# Minibinder variants against bacterial dihydrofolate reductase

The target is bacterial dihydrofolate reductase (DHFR), and the binder is a minibinder.

Target sequence: MDKLTISIIAAIGSNRELGKDNKLLWHIPEDLKRFKELTLNHPVIMGRKTFESIGHVLHGRTNIVVTRDKNYQMEGCLVAHSLEDAIKLAKGMPAGAESGSAIVGKEIFIIGGGQIYQQAINIADKLYLTVVKGKYEADTFFPDYSRFKTIISQKTYEDNRYDCTFLELKV

Starting binder sequence: MKEIEPSRPFLLAMIDIADSGDLEGLFKHIPKGRFSREGLEIIKETVEVILEKDFSKEEREQLEKILEYVKEQIKRQ

The predicted pose of the binder on its target:
């Protein structure tokens, strides 16, 4: 019997920096490739602000948007009014791609933003982190993730601007 | 007009749209006058990464026009 895995994916600085003034702190194309590869053919859960920032449904993934607005509707995505309800929806839904039902409900990705990360950190099974080495000025931070003690995978990456580590962690 | 910044999922959507071959959709995805100068530099870099992939001559010309559009928006900032 396949278990449902609840995963968080995020890019952070060494001190859990997420962003400043609604701006990305880094642009790392290899991180985007990894993000696509990990989430494609899986449900993705996000806050309303994050969904509105993209203005488009993420192709090949069931998009679930969390908002307290009971009247919110948007073509191409499912709406949930709590993180718990979003997870229940994801369990029953196909990934939205042509891949078989065997991957539906196998792994769910929580993709942000900061408020959703805060809610998810205590219920998630796995973290996929891009940790960008250094100290960055930030006003938004990823929650304390110290309970994820097991490193499943670790790969370093560097380019002309950034030195980062792609981590896969579990409780 | 309130400036916004591209998010990681926004940049992912750019890549997805380009990979599907919907370059008119990619252009529409980058609305005029919405992003800060810093955000537009990130958008420009993302289009440059997309251009590293294999496309037809027509598709490459369309992507180059999109790149020039973004560069023009940066200059207007």
């Amino acid at each position: 019997m396949d278990k449902l895995t609840i995963s968080i994916i995020a890019a952070i600085g060494s001190n859990r920096e997420l962003g400043k003034d609604n701006k990305l702190l880094w642009h790392i194309p290899e991180d985007l490739k990894r993000f696509k590869e990990l989430t494609l053919n899986h449900p993705v859960i996000m806050g309303r602000k994050t969904f509105e920032s993209i203005g488009h449904v993420l192709h090949g993934r069931t998009n679930i948007v969390v908002t307290r607005d009971k009247n919110y509707q948007m073509e191409g995505c499912l709406v949930a009014h709590s993180l718990e309800d979003a997870i229940k929806l994801a369990k029953g839904m196909p990934a939205g791609a042509e891949s078989g039902s065997a991957i539906v409900g196998k792994e769910i990705f929580i993709i942000g933003g900061g408020q959703i990360y805060q809610q998810a950190i205590n219920i998630a099974d796995k973290l996929y982190l891009t940790v960008v080495k250094g100290k960055y000025e930030a006003d938004t931070f990823f929650p304390d993730y110290s309970r994820f003690k097991t490193i499943i995978s670790q790969k370093t990456y560097e380019d002309n601007r950034y030195d980062c580590t792609f981590l896969e962690l579990k409780v | 007009m309130k400036e916004i910044e591209p998010s990681r999922p926004f940049l992912l959507a750019m890549i997805d749209i380009a990979d599907s071959g919907d370059l008119e959709g990619l252009f529409k995805h980058i609305p005029k006058g919405r992003f800060s100068r810093e955000g537009l530099e990130i958008i420009k870099e993302t289009v440059e990464v997309i251009l590293e992939k294999d496309f037809s001559k027509e598709e490459r010309e369309q992507l180059e026009k999109i790149l020039e559009y973004v560069k023009e928006q940066i200059k207007r900032q």

Every structure, contact and ranking on this page comes from computation, not from an experiment.

## 1. R8M + L12Q + E38Q

The variant carrying R8M + L12Q + E38Q ranks worse than the parent sequence, here the starting design, so none of the swaps is kept. In the parent, R8 on the binder's first helix forms a salt bridge with the target's D31 and rests against A11 and F35. L12, one turn further on, covers the target's F35, K36 and L58, while E38 on the third helix pairs with K23. The model gives no dependable placement for the new side chains. Methionine and glutamine carry no charge, so the likely cost is the two salt bridges, plus a polar group at greasy position 12. The three effects cannot be separated.

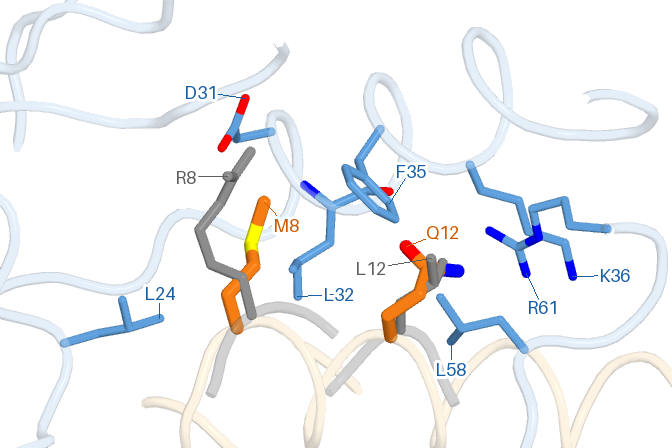
R8M and L12Q in close-up, old side chains gray, new ones orange and target residues blue, including D31, F35, K36 and L58. The close-ups each come from a single predicted structure, whose polar contacts are dashed; the discussion ignores those that don't recur across predictions.

## 2. E5L

With the single swap E5L, the variant is inferior by the score, and E5 stays. This residue sits in the loop ahead of the binder's first helix, against the target's N22 and K23. The leucine's own contacts are not reliably modelled. A plausible reason is charge: glutamate is negative and suits the positive K23, whereas leucine offers only a greasy surface.

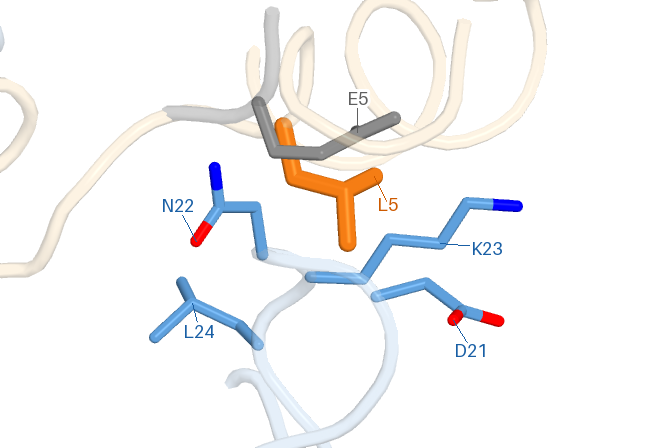
E5L, with the variant laid onto the earlier design's pose, near target residues N22, K23 and L24.

## 3. E5W + R8T + A13M

E5W + R8T + A13M together bring a predicted loss, and the parent sequence is unchanged. E5 and R8 start with the contacts already described: E5 beside the target's N22 and K23, R8 paired with D31. A13, on the first helix, only grazes the target's L58. No trustworthy pose shows what the replacements do. Two of the swaps remove a charge that faces an oppositely charged target residue, which may explain the drop, but the variant cannot say how much each swap contributes.

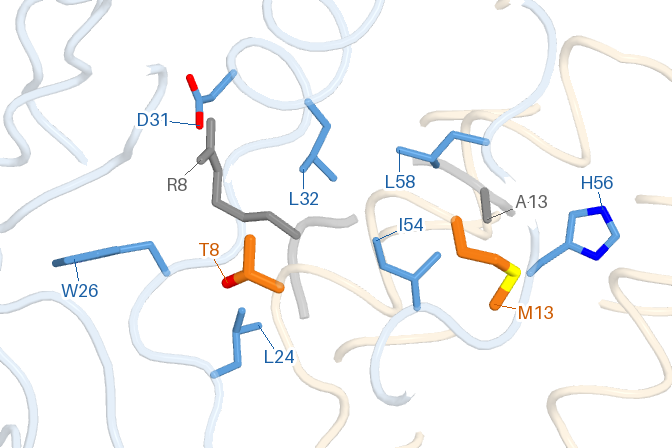
R8T and A13M in close-up, with target residues including D31, L32, I54 and L58.

## 4. S7H

Predicted affinity is lower for the S7H variant, so the serine remains. S7 lies in the loop just before the first helix and hydrogen-bonds to the target's S53. Where the histidine would settle is uncertain in the model. Histidine is much bulkier than serine, so it may simply be too large for this spot.

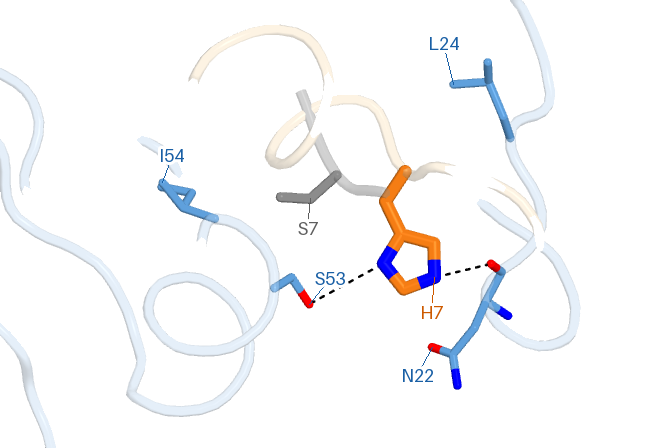
S7H in close-up, with target residues N22, L24, S53 and I54.

## 5. L12I + I15L + I17L

L12I + I15L + I17L ranks better, and all three swaps pass into the parent sequence. They lie along the binder's first helix. At position 12, isoleucine keeps the target's F35 and L58, gains L32 and gives up K36. L15 holds L32 just as I15 did. L17 makes only slight contact with the target's H56 and H59, where I17 rested firmly on H56. These modest shifts do not account for the gain, and the variant does not show which swap is responsible.

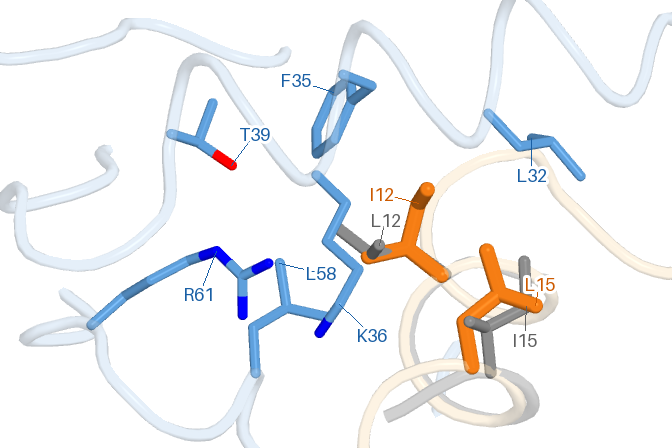
L12I and I15L in close-up, with target residues including L32, F35, K36 and L58.

## 6. I12F

Swapping the new isoleucine for phenylalanine, I12F, makes the variant rank worse, and I12 is retained. F12 still lies against the target's L32 and F35 but loses L58. Nearby, the binder's D16 gives up its salt bridge with K36, though it now touches L58 and hydrogen-bonds to the backbone of H59. The larger ring probably crowds this part of the helix, and the new contacts do not make up for it in the score.

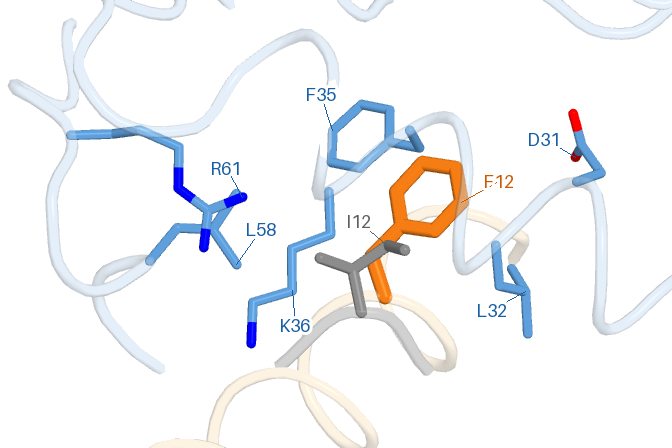
I12F in close-up, with target residues including L32, F35, K36 and L58.

## 7. L11R + I12F + V49A

The variant with L11R + I12F + V49A ranks far worse, and all three swaps are dropped. In the parent sequence, L11 covers the target's L32, I12 covers L32, F35 and L58, and V49 on the third helix rests on P29. None of the replacements is placed with confidence. Arginine puts a charge where a greasy side chain meets leucine, and alanine leaves less surface to cover P29. Both may hurt, but I12F is also present, so the large loss cannot be assigned to any one swap.

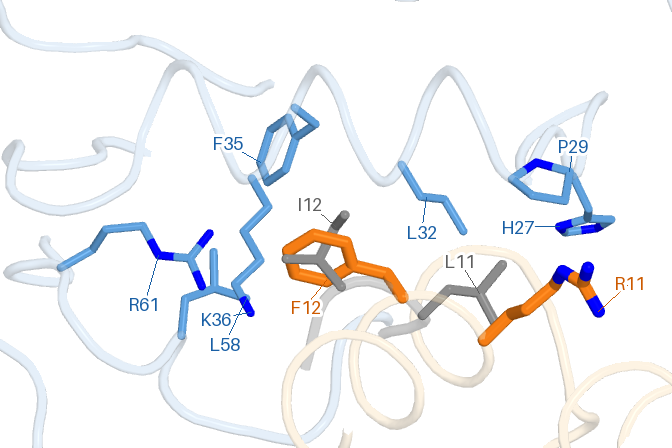
L11R and I12F in close-up, with target residues including P29, L32, F35 and L58.

## 8. E5V

E5V is a predicted loss, and the glutamate stays. V5 remains against the target's K23 and adds L24, while the binder's R34 gains a hydrogen bond to the backbone of S53. More contacts, then, do not mean a better rank here. As with the other uncharged side chains tried at position 5, the missing negative charge beside K23 is the likeliest cause.

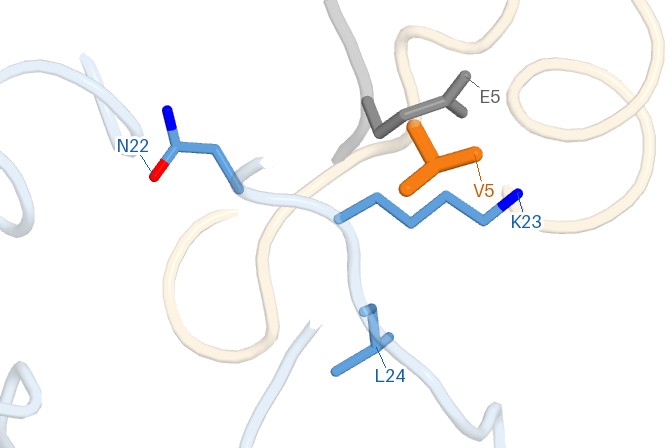
E5V in close-up, with target residues N22, K23 and L24.

## 9. T46E

T46E is superior by the score and joins the parent sequence. Position 46 is on the binder's third helix, facing the target's H27. Threonine already hydrogen-bonds to that histidine; glutamate keeps the bond and also lies against the ring. Elsewhere, L15 trades L32 for K36, and H29 picks up I54. The longer, negatively charged side chain probably suits H27 better than threonine does.

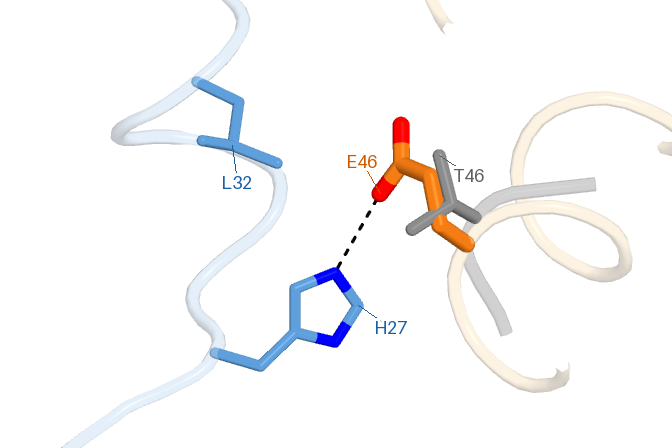
T46E in close-up, with target residues H27 and L32.

## 10. D16E

One extra carbon, in the swap D16E, sends the variant far below the parent sequence, so D16 is kept. The aspartate, on the first helix, forms salt bridges with both K36 and R61 of the target. Glutamate holds on to R61 but merely rests against K36. Around it, I12 loses L58, L15 loses K36 and H29 loses I54. The charge is the same, so the added length is the probable culprit.

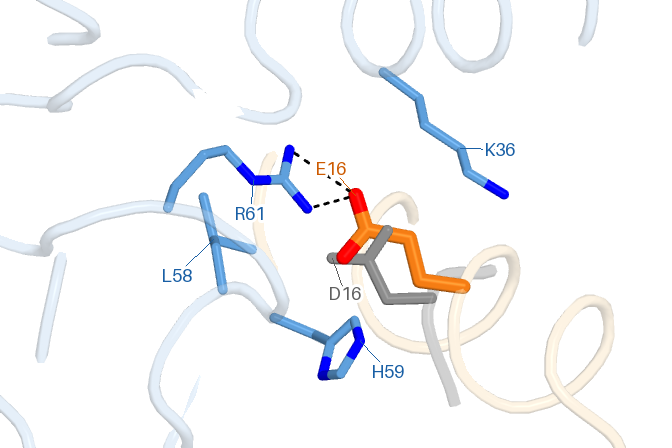
D16E in close-up, with target residues K36, L58, H59 and R61.

## 11. I12L

I12L puts back the leucine of the starting design, and the variant ranks better; L12 enters the parent sequence beside L15, L17 and E46. Leucine recovers the target's K36 and keeps F35 and L58, letting go of L32. L15 returns to L32, L11 reaches L24 and P9 reaches F35, although E45 loses H27. The two side chains are equal in size and differ only in branching, so shape is the likely reason. It also suggests that the earlier triple swap gained despite L12I, not because of it.

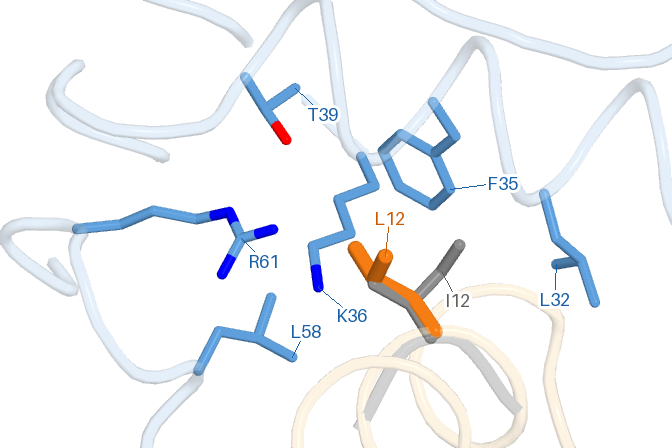
I12L in close-up, with target residues including F35, K36, L58 and R61.

## 12. E46R

Reversing the charge at position 46 with E46R gives a large predicted loss, and the glutamate remains. E46 hydrogen-bonds to the target's H27. The arginine has no reliable modelled position. A positive side chain is probably a poor match for histidine, which can itself carry a positive charge.

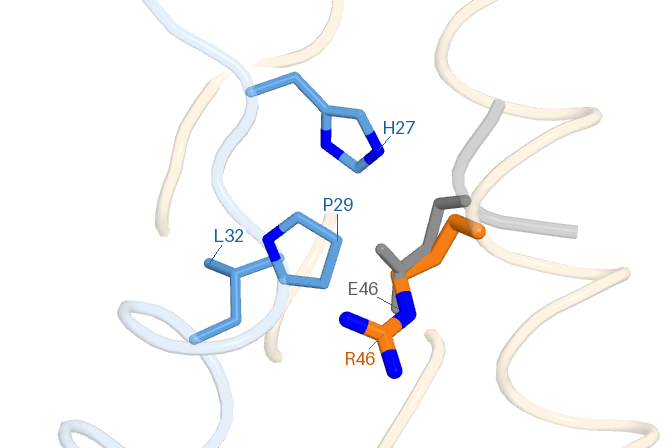
E46R in close-up, with target residues H27, P29 and L32.

## 13. K53E

K53E ranks worse, and the lysine stays. K53 is in a binder loop and has no steady contact with the target. The glutamate just brushes the target's K33, an attractive pairing on paper, while P9 loses I111. These small changes do not really explain the result.

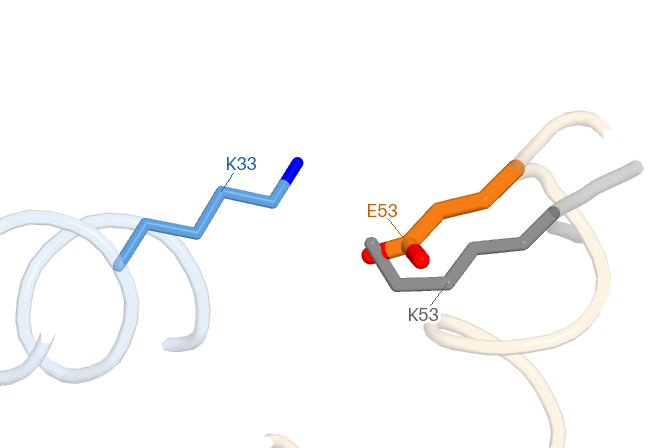
K53E in close-up, with target residue K33.

## 14. P9N

P9N scores level with the parent sequence, which keeps its proline. P9, at the start of the first helix, touches the target's F35, T50, I54 and I111. Asparagine keeps only I54 of these, but adds contact and a hydrogen bond with S53. S7 loses its own bond to S53, while E5 gains one to the backbone of L24. Polar gains appear to offset the greasy contact given up.

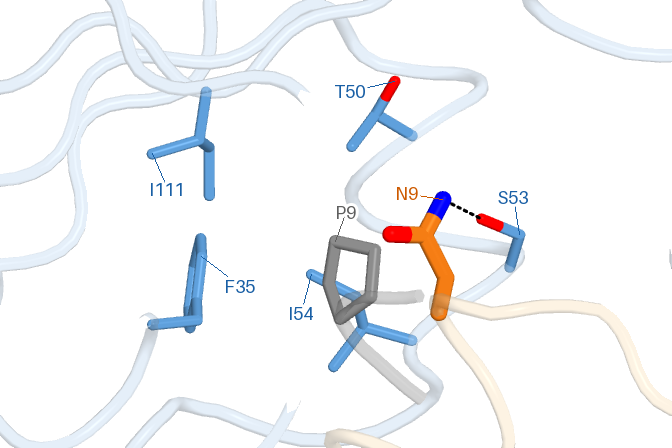
P9N in close-up, with target residues F35, T50, S53, I54 and I111.

## 15. P6R + S7R + L12Q

P6R + S7R + L12Q together rank far worse, and none is adopted. P6 only grazes the target's L24, S7 hydrogen-bonds to S53, and L12 covers F35, K36 and L58. The new side chains lack a confident placement. Polar glutamine is a likely misfit in L12's greasy setting, but the shares of the three swaps remain unknown.

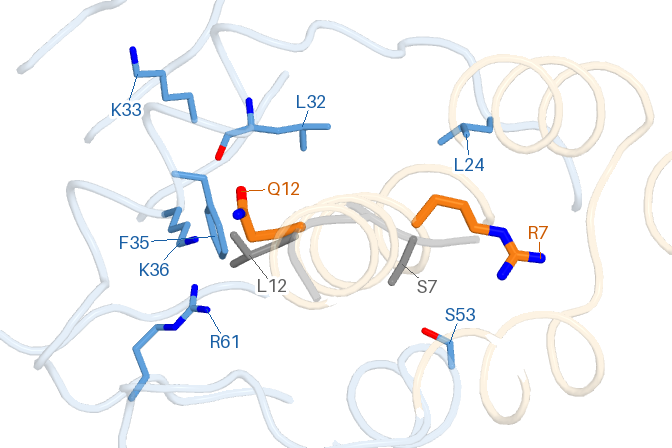
S7R and L12Q in close-up, with target residues including F35, K36, S53 and R61.

## 16. I42N

For I42N, predicted affinity is much lower, and the isoleucine is retained. I42 rests on the target's H27 from the binder's third helix. N42 still touches it, and L11 and E45 move onto H27 too, but P9 loses T50 and I111, and L11 loses L24. Asparagine is polar and probably a weaker partner for the histidine ring than isoleucine.

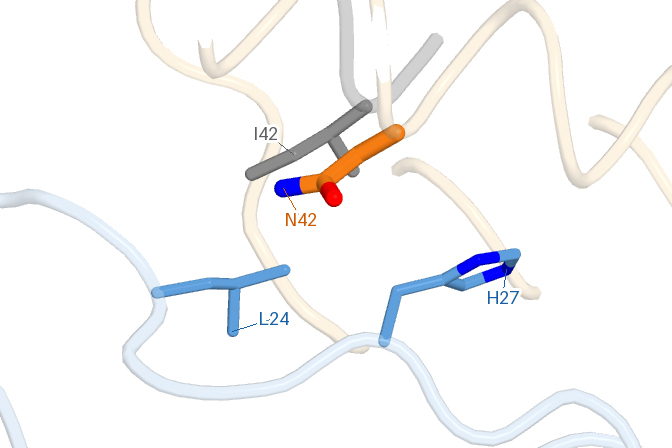
I42N in close-up, with target residues L24 and H27.

## 17. E5L

E5L, retried in the improved parent sequence, is far inferior by the score, so E5 stays. Leucine only skims the target's K23 and L24, and N22 is lost. R8 lets go of A10 and F35, and P9 also leaves F35, while smaller gains appear at S53, H27 and L32. Losing the negative charge near K23 again fits the result.

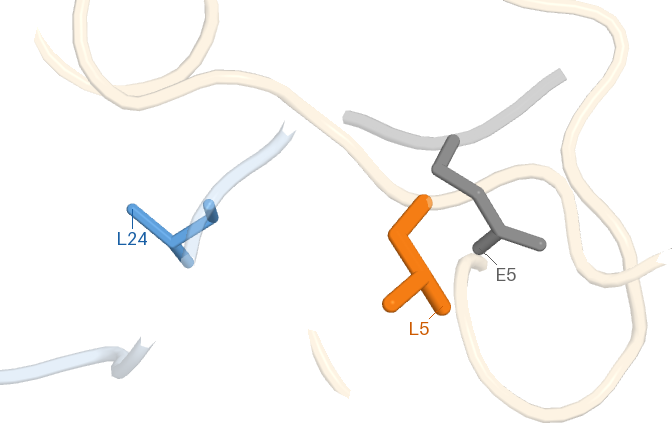
E5L, with the old binder laid onto the new pose, near target residue L24.

## The best design

The best design is the parent sequence set by I12L. It differs from the starting design by I15L + I17L + T46E, with L12 restored, and it ranks far better than the start.

Final binder sequence: MKEIEPSRPFLLAMLDLADSGDLEGLFKHIPKGRFSREGLEIIKEEVEVILEKDFSKEEREQLEKILEYVKEQIKRQ

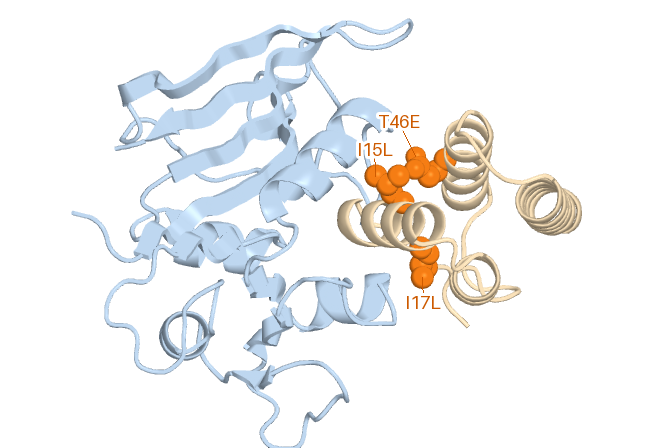
The whole final complex, target pale blue and binder pale orange, with side chains that differ from the start as orange spheres.

## What this target wants from a binder

The predictions favor a first helix with a greasy face and charged flanks. Position 12, against the target's F35, K36 and L58, does best with leucine; isoleucine and phenylalanine each rank lower, and glutamine appears only in losing combinations. Leucines at 15 and 17 arrive together in a gain, so their separate worth is open. Position 16 favors aspartate, which reaches both K36 and R61, over the longer glutamate.

In the leading loop, position 5 favors glutamate near K23, and greasy replacements are best avoided. Position 7 favors a small serine beside S53, while position 9 accepts proline or asparagine. On the third helix, H27 favors isoleucine at 42 and glutamate at 46; arginine at 46 is one to avoid.

Keeping R8 opposite D31, E38 opposite K23, L11 on L24 and L32, and V49 on P29 looks sensible, but those positions change only in combinations, so the evidence is weaker. Lysine at 53 is also favored over glutamate, for reasons the contacts do not show.